Mutating a minibinder against a TlpA family protein disulfide reductase

The target is a TlpA family protein disulfide reductase from Salibacterium salarium, possibly a single domain of it: MPLKLKSEMPNIPDTQNWYNDRITKNDLIGEKPALVQFWSISCDLCKQAIPKVNKLCEELKDTITTLSVHMPRSAKDQDIEKVKKTAHKLGIKQPIFIDNNHHLTDAFQNEYVPTYFIFDKDGKLYYVQSGGGGIRLLRKKIHRVLWEQEN

The starting design is a minibinder of 87 residues: QKLSRRDRLLLYFVLYFLADRGGDDDDDDIFYFLYSRMARGGDDDDDEFRRFLRRIARRLAQQQSDEAEDEDDREMLRAFRRLLRRA

Predicted structure:
């Protein structure tokens, strides 16, 4: 079972295994909803979805904050250089936390990839989507949390 | 100038229900247009944009009355109807 709704966003470890950029929990909380994406280089469904997620993140770059988490599913998935090369080929622009020790995976209680977590601006979990649910519903839930912010 | 709170509520209402009408590849010009107005805020055309938003929102609300599937949909529809009455 992933994190319960309304749970506080887990702390993000201070580690050296970032790609593209680094981000802190404080960067993800305060002004904007946050989208956290879990994926793996061994996950074909993730790779099929990532171009659409990239487009969504670019469209909403001033409206939401985003974090990508690479979650290895085997020792082969822990090859940091392969993760970086694959992320580059897939066009991922968000900060990528390379979670080889499963620190974020365990903190989010995440079991599957792809999985998306949406937090409101106060860092409280609003929505979780696993598997092939698609971008349409993810976009809809982002718009809902933005609407909640204005109430 | 930033969009007013009322206009942002209308905008997010429209974006929320508009997402139901496309597939996963719903990257048409309407989302791009709406997101760009959200980022820039209003200008001299605020009244025209407001009328456009209200027209689209009413159309979407009418279409959703028989298709509201969950509490989030119903809550947003109720809030929208209250927003129109206060005008």
């Amino acid at each position: 079972m992933p994190l319960k709704l309304k749970s506080e966003m887990p702390n993000i470890p201070d580690t050296q295994n970032w790609y593209n950029d680094r981000i802190t929990k404080n960067d993800l909380i305060g002004e904007k909803p946050a989208l956290v994406q879990f994926w793996s280089i061994s996950c074909d469904l993730c790779k099929q979805a990532i171009p659409k997620v990239n487009k969504l993140c670019e469209e909403l770059k001033d409206t939401i904050t985003t974090l990508s988490v690479h979650m290895p599913r085997s020792a082969k998935d822990q090859d940091i250089e392969k993760v970086k090369k694959t992320a580059h080929k897939l066009g991922i622009k968000q900060p990528i936390f390379i979670d080889n020790n499963h620190h974020l995976t365990d903190a989010f209680q995440n079991e599957y990839v792809p999985t998306y977590f949406i937090f409101d601006k106060d860092g409280k979990l609003y929505y979780v989507q696993s598997g092939g649910g698609g971008i349409r519903l993810l976009r809809k839930k982002i718009h809902r949390v933005l609407w909640e912010q204005e109430n | 100038q930033k969009l007013s709170r009322r206009d942002r509520l209308l905008l997010y209402f429209v974006l929320y229900f508009l997402a139901d009408r496309g597939g996963d590849d719903d990257d048409d010009d309407i989302f791009y247009f709406l997101y760009s107005r959200m980022a820039r805020g209003g200008d001299d055309d605020d009244d025209e944009f407001r009328r456009f938003l209200r027209r689209i929102a009413r159309r979407l609300a009418q279409q959703q009355s028989d298709e509201a599937e969950d509490e989030d949909d119903r809550e947003m529809l109720r809030a929208f109807r209250r927003l129109l009455r206060r005008a």

The site centres on the target's last helix, which presents the basic residues R136, R139, K140, K141 and R144, then the rings of H143 and W147, and leads into a tail ending in E150 and N151. Target E59, L60, T63 and Y126 flank it. The binder lays helix 1 along this helix, with helices 2 and 4 on either side.

Every structure and every effect on binding here comes from computation, and none is measured. Each design is compared with the parent, meaning the best design so far. Mutations are always in the binder.

In the R8→M + D72→E variant, binding is predicted to be weaker than in the parent. Methionine gives up the salt bridge from binder R8 to target E150, while E72 keeps the aspartate's side-chain links to target Y126, K141 and R144. The binder shifts, and its Y12 leaves target L146 and W147. The lost charge pair is the likelier cause, though the mutations are not tested apart.

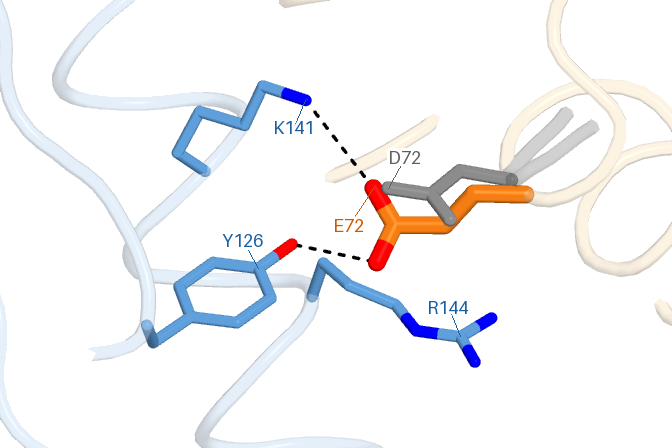
D72→E beside target Y126, K141 and R144, with the old side chain in gray, the new one in orange and target residues in blue. Each close-up shows one of several predicted models, with close polar atoms joined by dashes; the text counts only contacts that most of the models share.

Set against the parent, Y35→W + D72→N is predicted to bind far worse. The binder cannot be placed reliably, so only the old contacts offer clues. Binder Y35 lies against target E59, L60 and H143 and hydrogen bonds to R139 and H143, a niche that tryptophan may overfill. Asparagine at 72 lacks the charge that pairs with target K141 and R144.

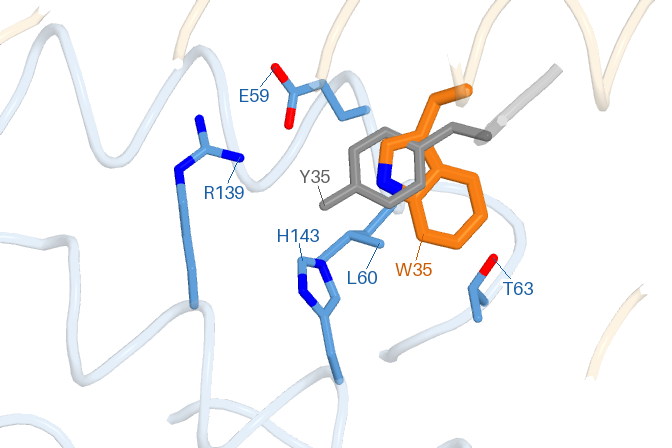
Y35→W among target E59, L60, T63, R139 and H143.

The binder next takes Y16→Q + G23→E. The predicted outcome is a steep decline in binding, with no dependable structure of the complex. In the parent, the ring of binder Y16 rests on target K140 and R144, whose long side chains offer a packing surface that glutamine probably covers less well. Loop residue G23 only grazes target R136, but replacing glycine may restrict the loop.

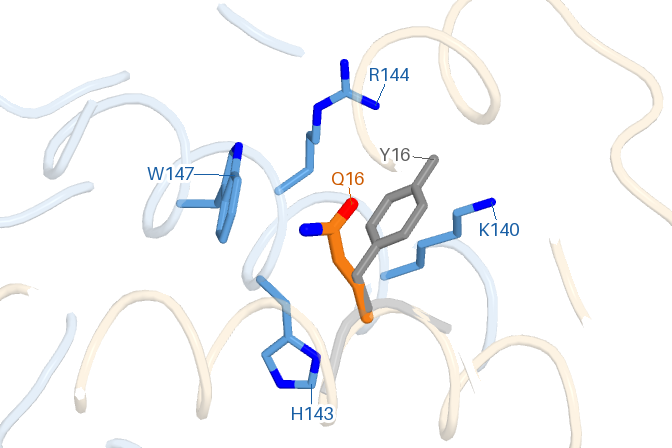
Y16→Q with target K140, H143, R144 and W147.

Introduced into the parent, R5→E + Y35→N produces a loss in predicted binding. The short N35 only brushes the tyrosine's niche, without the hydrogen bonds to target R139 and H143. E5 drops the hydrogen bond to the backbone of target E150 and brings a like charge near it. Helix 2 finds new contacts with target E58, E59 and D62, apparently too little to compensate.

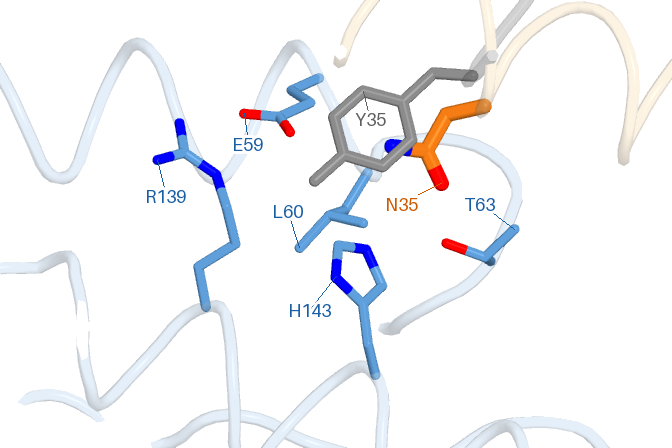
Y35→N among target E59, L60, T63, R139 and H143.

With F13→E + D70→P, the modelled bond with the target is much weaker than in the parent, and the binder's placement is uncertain. The contacts do not explain this, since binder F13 hardly reaches target W147 and D70 hardly reaches K141. A charge replacing a hydrophobic helix residue, or a proline in the loop, might disturb the binder's own fold.

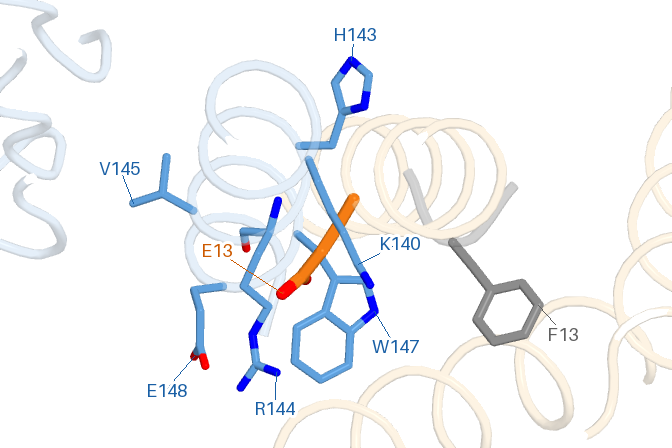
F13→E laid onto the parent's pose, near target H143, R144, W147 and E148.

Compared with the parent, Y12→F + D24→R is judged worse in predicted binding. F12 keeps the tyrosine's packing against target L146, W147 and E150. Binder D24 had touched target G134 and hydrogen bonded to the backbone of R136, whereas R24 finds no lasting partner. The loop mutation looks more costly, as arginine is a poor match for this basic stretch.

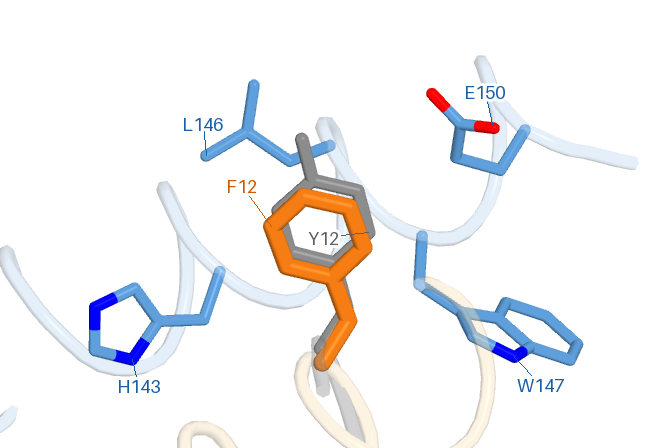
Y12→F against target H143, L146, W147 and E150.

The binder is changed by D26→K + M76→V. Predicted binding falls sharply, and no trustworthy complex emerges. Lysine reverses the charge that paired binder D26 with target R139. In helix 4, M76 had reached target R144 and W147, and valine is both shorter and less suited to a helix. Either mutation could account for the fall.

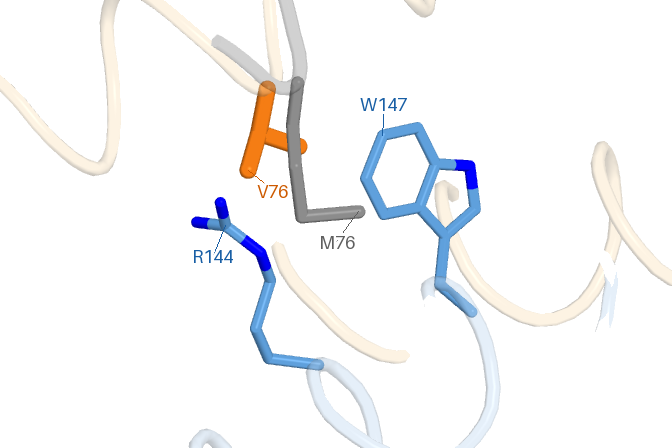
M76→V beside target R144 and W147.

Placed in the parent, D20→P + D72→T lowers predicted binding. P20 loses the salt bridges to target R136 and K140 and may also distort the end of helix 1. T72 still rests on target R144 and keeps a backbone hydrogen bond there, but has no link to Y126 and no charge to pair with K141 or R144. Removing acids that face the basic helix plausibly explains the loss.

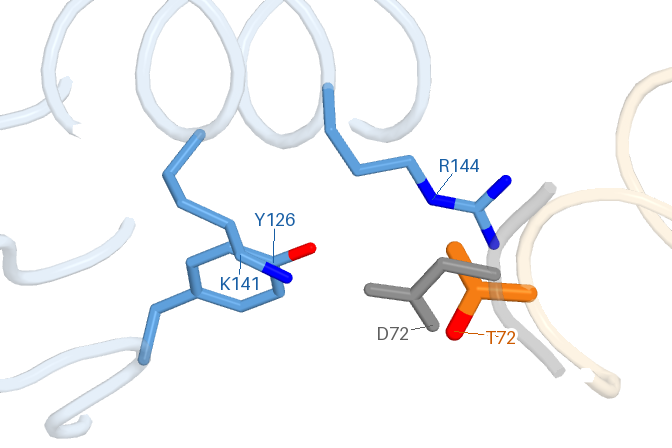
D72→T with target Y126, K141 and R144.

In the Y12→I + F13→V + D26→E + D73→K variant, binding is expected to be far weaker than in the parent. No reliable arrangement of the two chains is found. Neighbouring rings in helix 1 become smaller, β-branched side chains, which may uncover target L146 and W147, and K73 puts a positive charge where aspartate paired with target K140. Their effects cannot be separated from that of the milder D26→E.

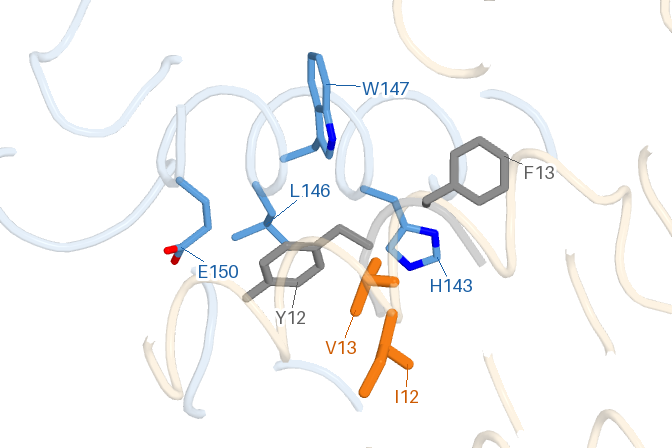
Y12→I + F13→V laid onto the parent's pose, with target H143, L146, W147 and E150.

Y12→L + F13→V + D27→E + Y35→F is weighed against the parent, and its computed binding is far worse. The complex is again too uncertain to read. Helix 1 loses the same rings, and F35 lacks the hydroxyl for hydrogen bonding to target R139 and H143, while binder D27 had only skimmed target K55. The earlier N35 design held a pose without those bonds, so the missing hydroxyl is unlikely to be the whole cause.

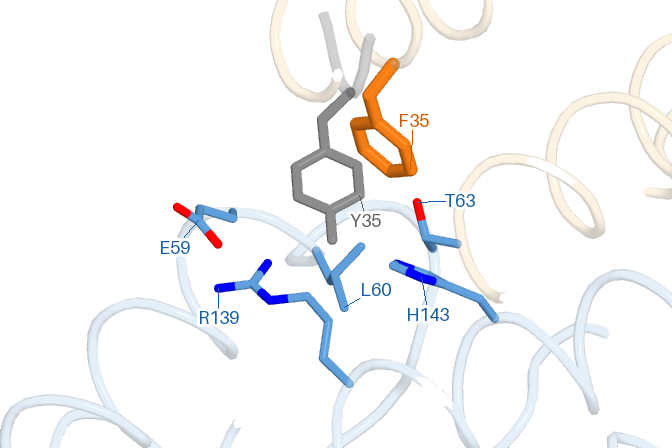
Y35→F laid onto the parent's pose, among target E59, L60, T63, R139 and H143.

The next change is D26→Y + D72→Y. The outcome is a decline in predicted binding. Y26 lets go of target R139. Y72 lies against target R144 and hydrogen bonds to E148, but forfeits the aspartate's salt bridges and its bond to Y126. Binder E75 and M76 also lose hold of target R144, suggesting that a bulky neutral ring at 72 unsettles its neighbours.

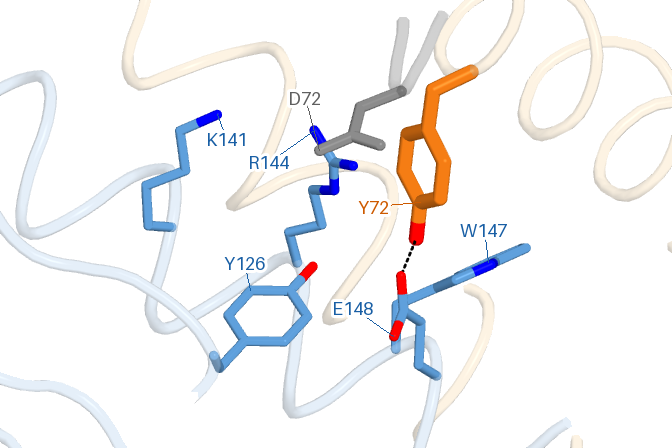
D72→Y with target Y126, K141, R144, W147 and E148.

Introduced together, L15→Y + Y16→G + D24→L + D70→L produce a large loss in predicted binding and leave no credible pose. Glycine removes the ring that covered target K140 and R144 and tends to loosen a helix, while tyrosine may crowd target H143, where binder L15 sat. Loop acids also turn hydrophobic near basic target residues, so no single cause can be picked out.

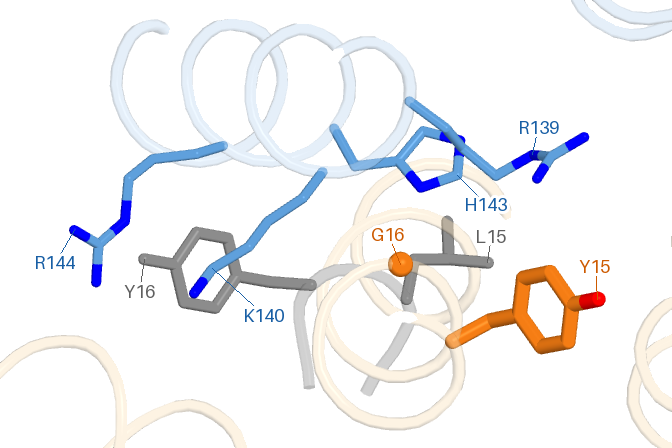
L15→Y + Y16→G facing target R139, K140, H143 and R144.

In the R5→Y + L9→I variant, the computed bond with the target is weaker than in the parent. Y5 trades a hydrogen bond to the backbone of target E150 for one to N151, and I9 touches target W147 and E150 as leucine did. These small differences do not explain the result. The starting design is still the parent.

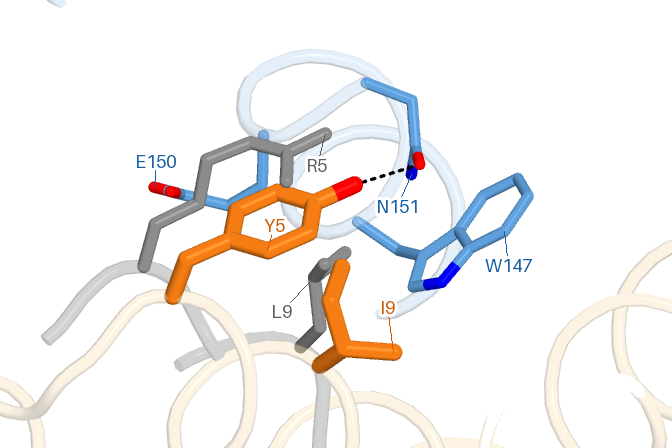
R5→Y + L9→I beside target W147, E150 and N151.

Assessed against the parent, A19→T + D72→E is predicted to bind better. Binder A19 touched only target K140, whereas threonine also reaches R136 and R139 and hydrogen bonds to H143. E72 keeps the links to target Y126 and K141 and still lies on R144, but loses that salt bridge and comes near the like charge of E148. The contacts point to T19, a small polar group filling spare room, though no design isolates it. Both mutations pass into the new parent.

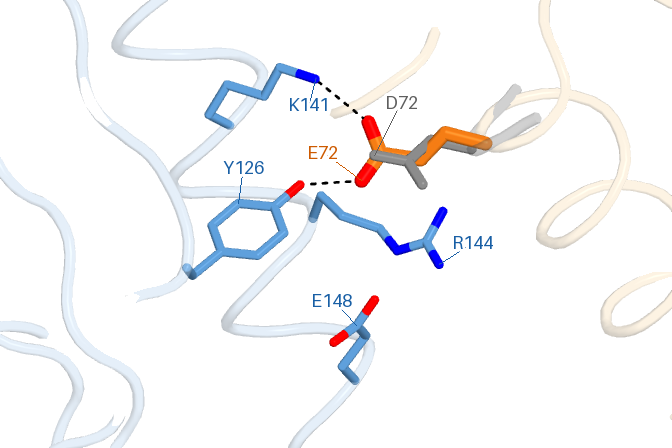
D72→E with target Y126, K141, R144 and E148.

The binder now receives L9→K + F31→M + Q62→E + R85→A. The outcome is an improvement in predicted binding. K9 preserves leucine's packing against target W147 and E150 and adds a hydrogen bond to N151, as suits a long carbon chain with a polar tip. M31 touches target R139 and H143 more lightly than phenylalanine did, and binder D28 loses its salt bridge to target K55. E62 and A85 make no lasting target contact, though they make the binder more negative, which might suit a basic site. The credit cannot be divided, and all four are carried forward.

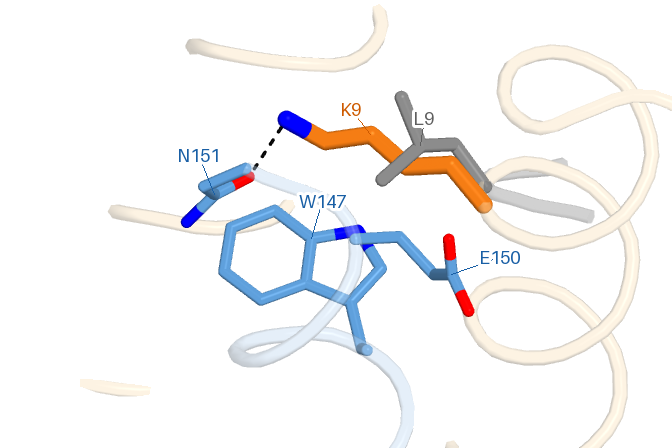
L9→K beside target W147, E150 and N151.

Introduced into this parent, L15→N + E72→D produces a large loss in modelled binding. N15 still touches target H143 but loses the backbone hydrogen bond to it, and binder T19 loses its own bond to H143 along with its packing against R136 and K140. D72 regains the salt bridge to target R144 but leaves Y126. Leucine at 15 may help seat T19, although the shorter acid could share the blame.

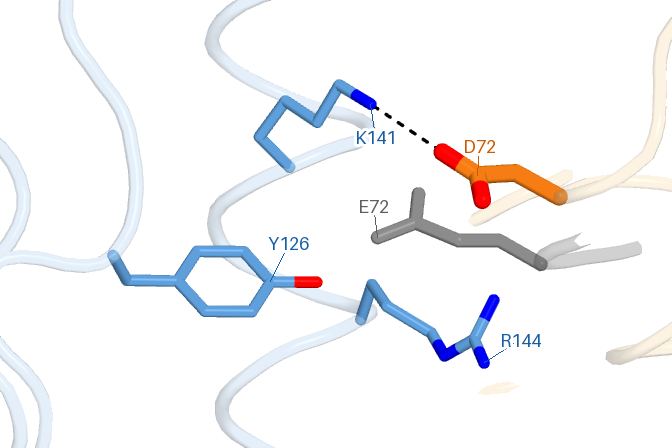
E72→D with target Y126, K141 and R144.

With Y16→L + E72→D, predicted binding is far weaker than in the parent, and the binder has no well-defined position. Leucine is hydrophobic but lacks the broad ring that lay on target K140 and R144. Designs with glutamine, glycine or leucine at 16 all fare this badly, which suggests the tyrosine matters, though each carries other mutations.

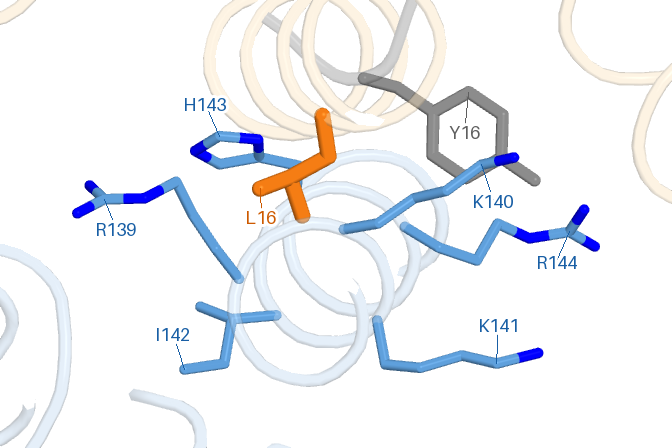
Y16→L laid onto the parent's pose, along target R139 to R144.

The R5→N + R8→Y variant is compared with the parent, and its predicted binding is much worse. N5 still touches target E150, but Y8 loses the salt bridge to it. The binder shifts, its Y12 comes off target L146 and W147, and its K9 loses N151, despite new contacts from binder R6. Y12 slipped in the same way in the M8 design, so R8 probably anchors this end of helix 1.

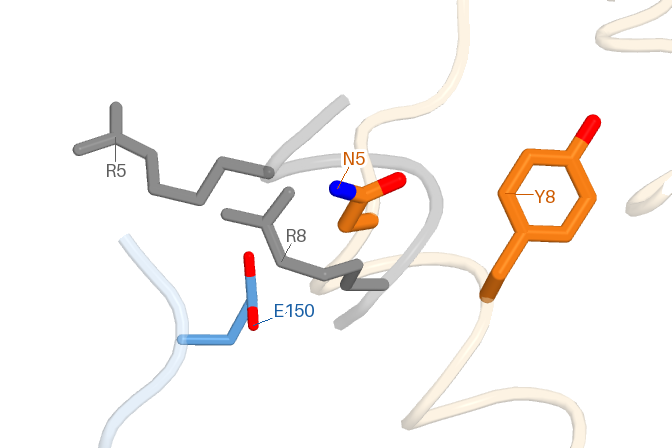
R5→N + R8→Y around target E150.

The parent is altered by R5→S + Y32→A. Predicted binding improves. Where binder R5 merely leaned on target E150, serine hydrogen bonds to it and to the backbone of N151. Binder K9 exchanges its hydrogen bond to target N151 for packing there and bonds to the backbone of W147 and E150. A small residue at 5 may let the target's tail settle closer. Position 32 has no lasting target contact before or after, though an indirect effect is possible. Both mutations are kept.

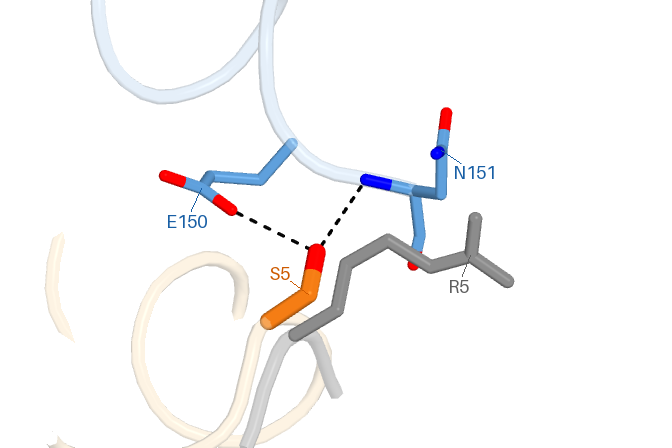
R5→S beside target E150 and N151.

This design is the best overall and is predicted to bind far better than the start, with a confidently modelled interface. It carries R5→S + L9→K + A19→T + F31→M + Y32→A + Q62→E + D72→E + R85→A.

Its sequence is: QKLSSRDRKLLYFVLYFLTDRGGDDDDDDIMAFLYSRMARGGDDDDDEFRRFLRRIARRLAEQQSDEAEDEEDREMLRAFRRLLARA

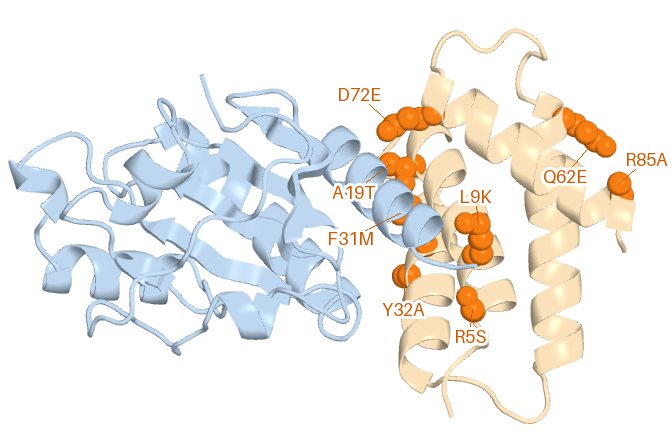
The whole final complex, with the target in pale blue, the binder in pale orange and side chains that differ from the start as orange spheres.

Since every design combines mutations, the preferences at single positions are inferences. Along binder helix 1, the predictions favor arginine at 8 to pair with target E150, an aromatic ring at 12 over L146 and W147, leucine at 15 against H143, and tyrosine at 16 across K140 and R144. They also favor small hydroxyl side chains at 5 and 19, bonding to the target's tail and H143 respectively, and lysine at 9, which can both pack and reach the target's backbone.

On the flanks, the favored binder has tyrosine at 35, bonded to target R139 and H143, and methionine at 76 against R144 and W147, with binder M38 and A79 adding packing on target T63 and W147. Acids at binder 20, 72, 73 and 75 meet target K140, K141 and R144, and the best designs have glutamate at 72. The predictions disfavor designs that neutralize or reverse the acids facing the basic helix, remove the charge at 8, replace the tyrosines at 16 or 35, strip the rings from 12 and 13, or put glycine or proline into helix 1.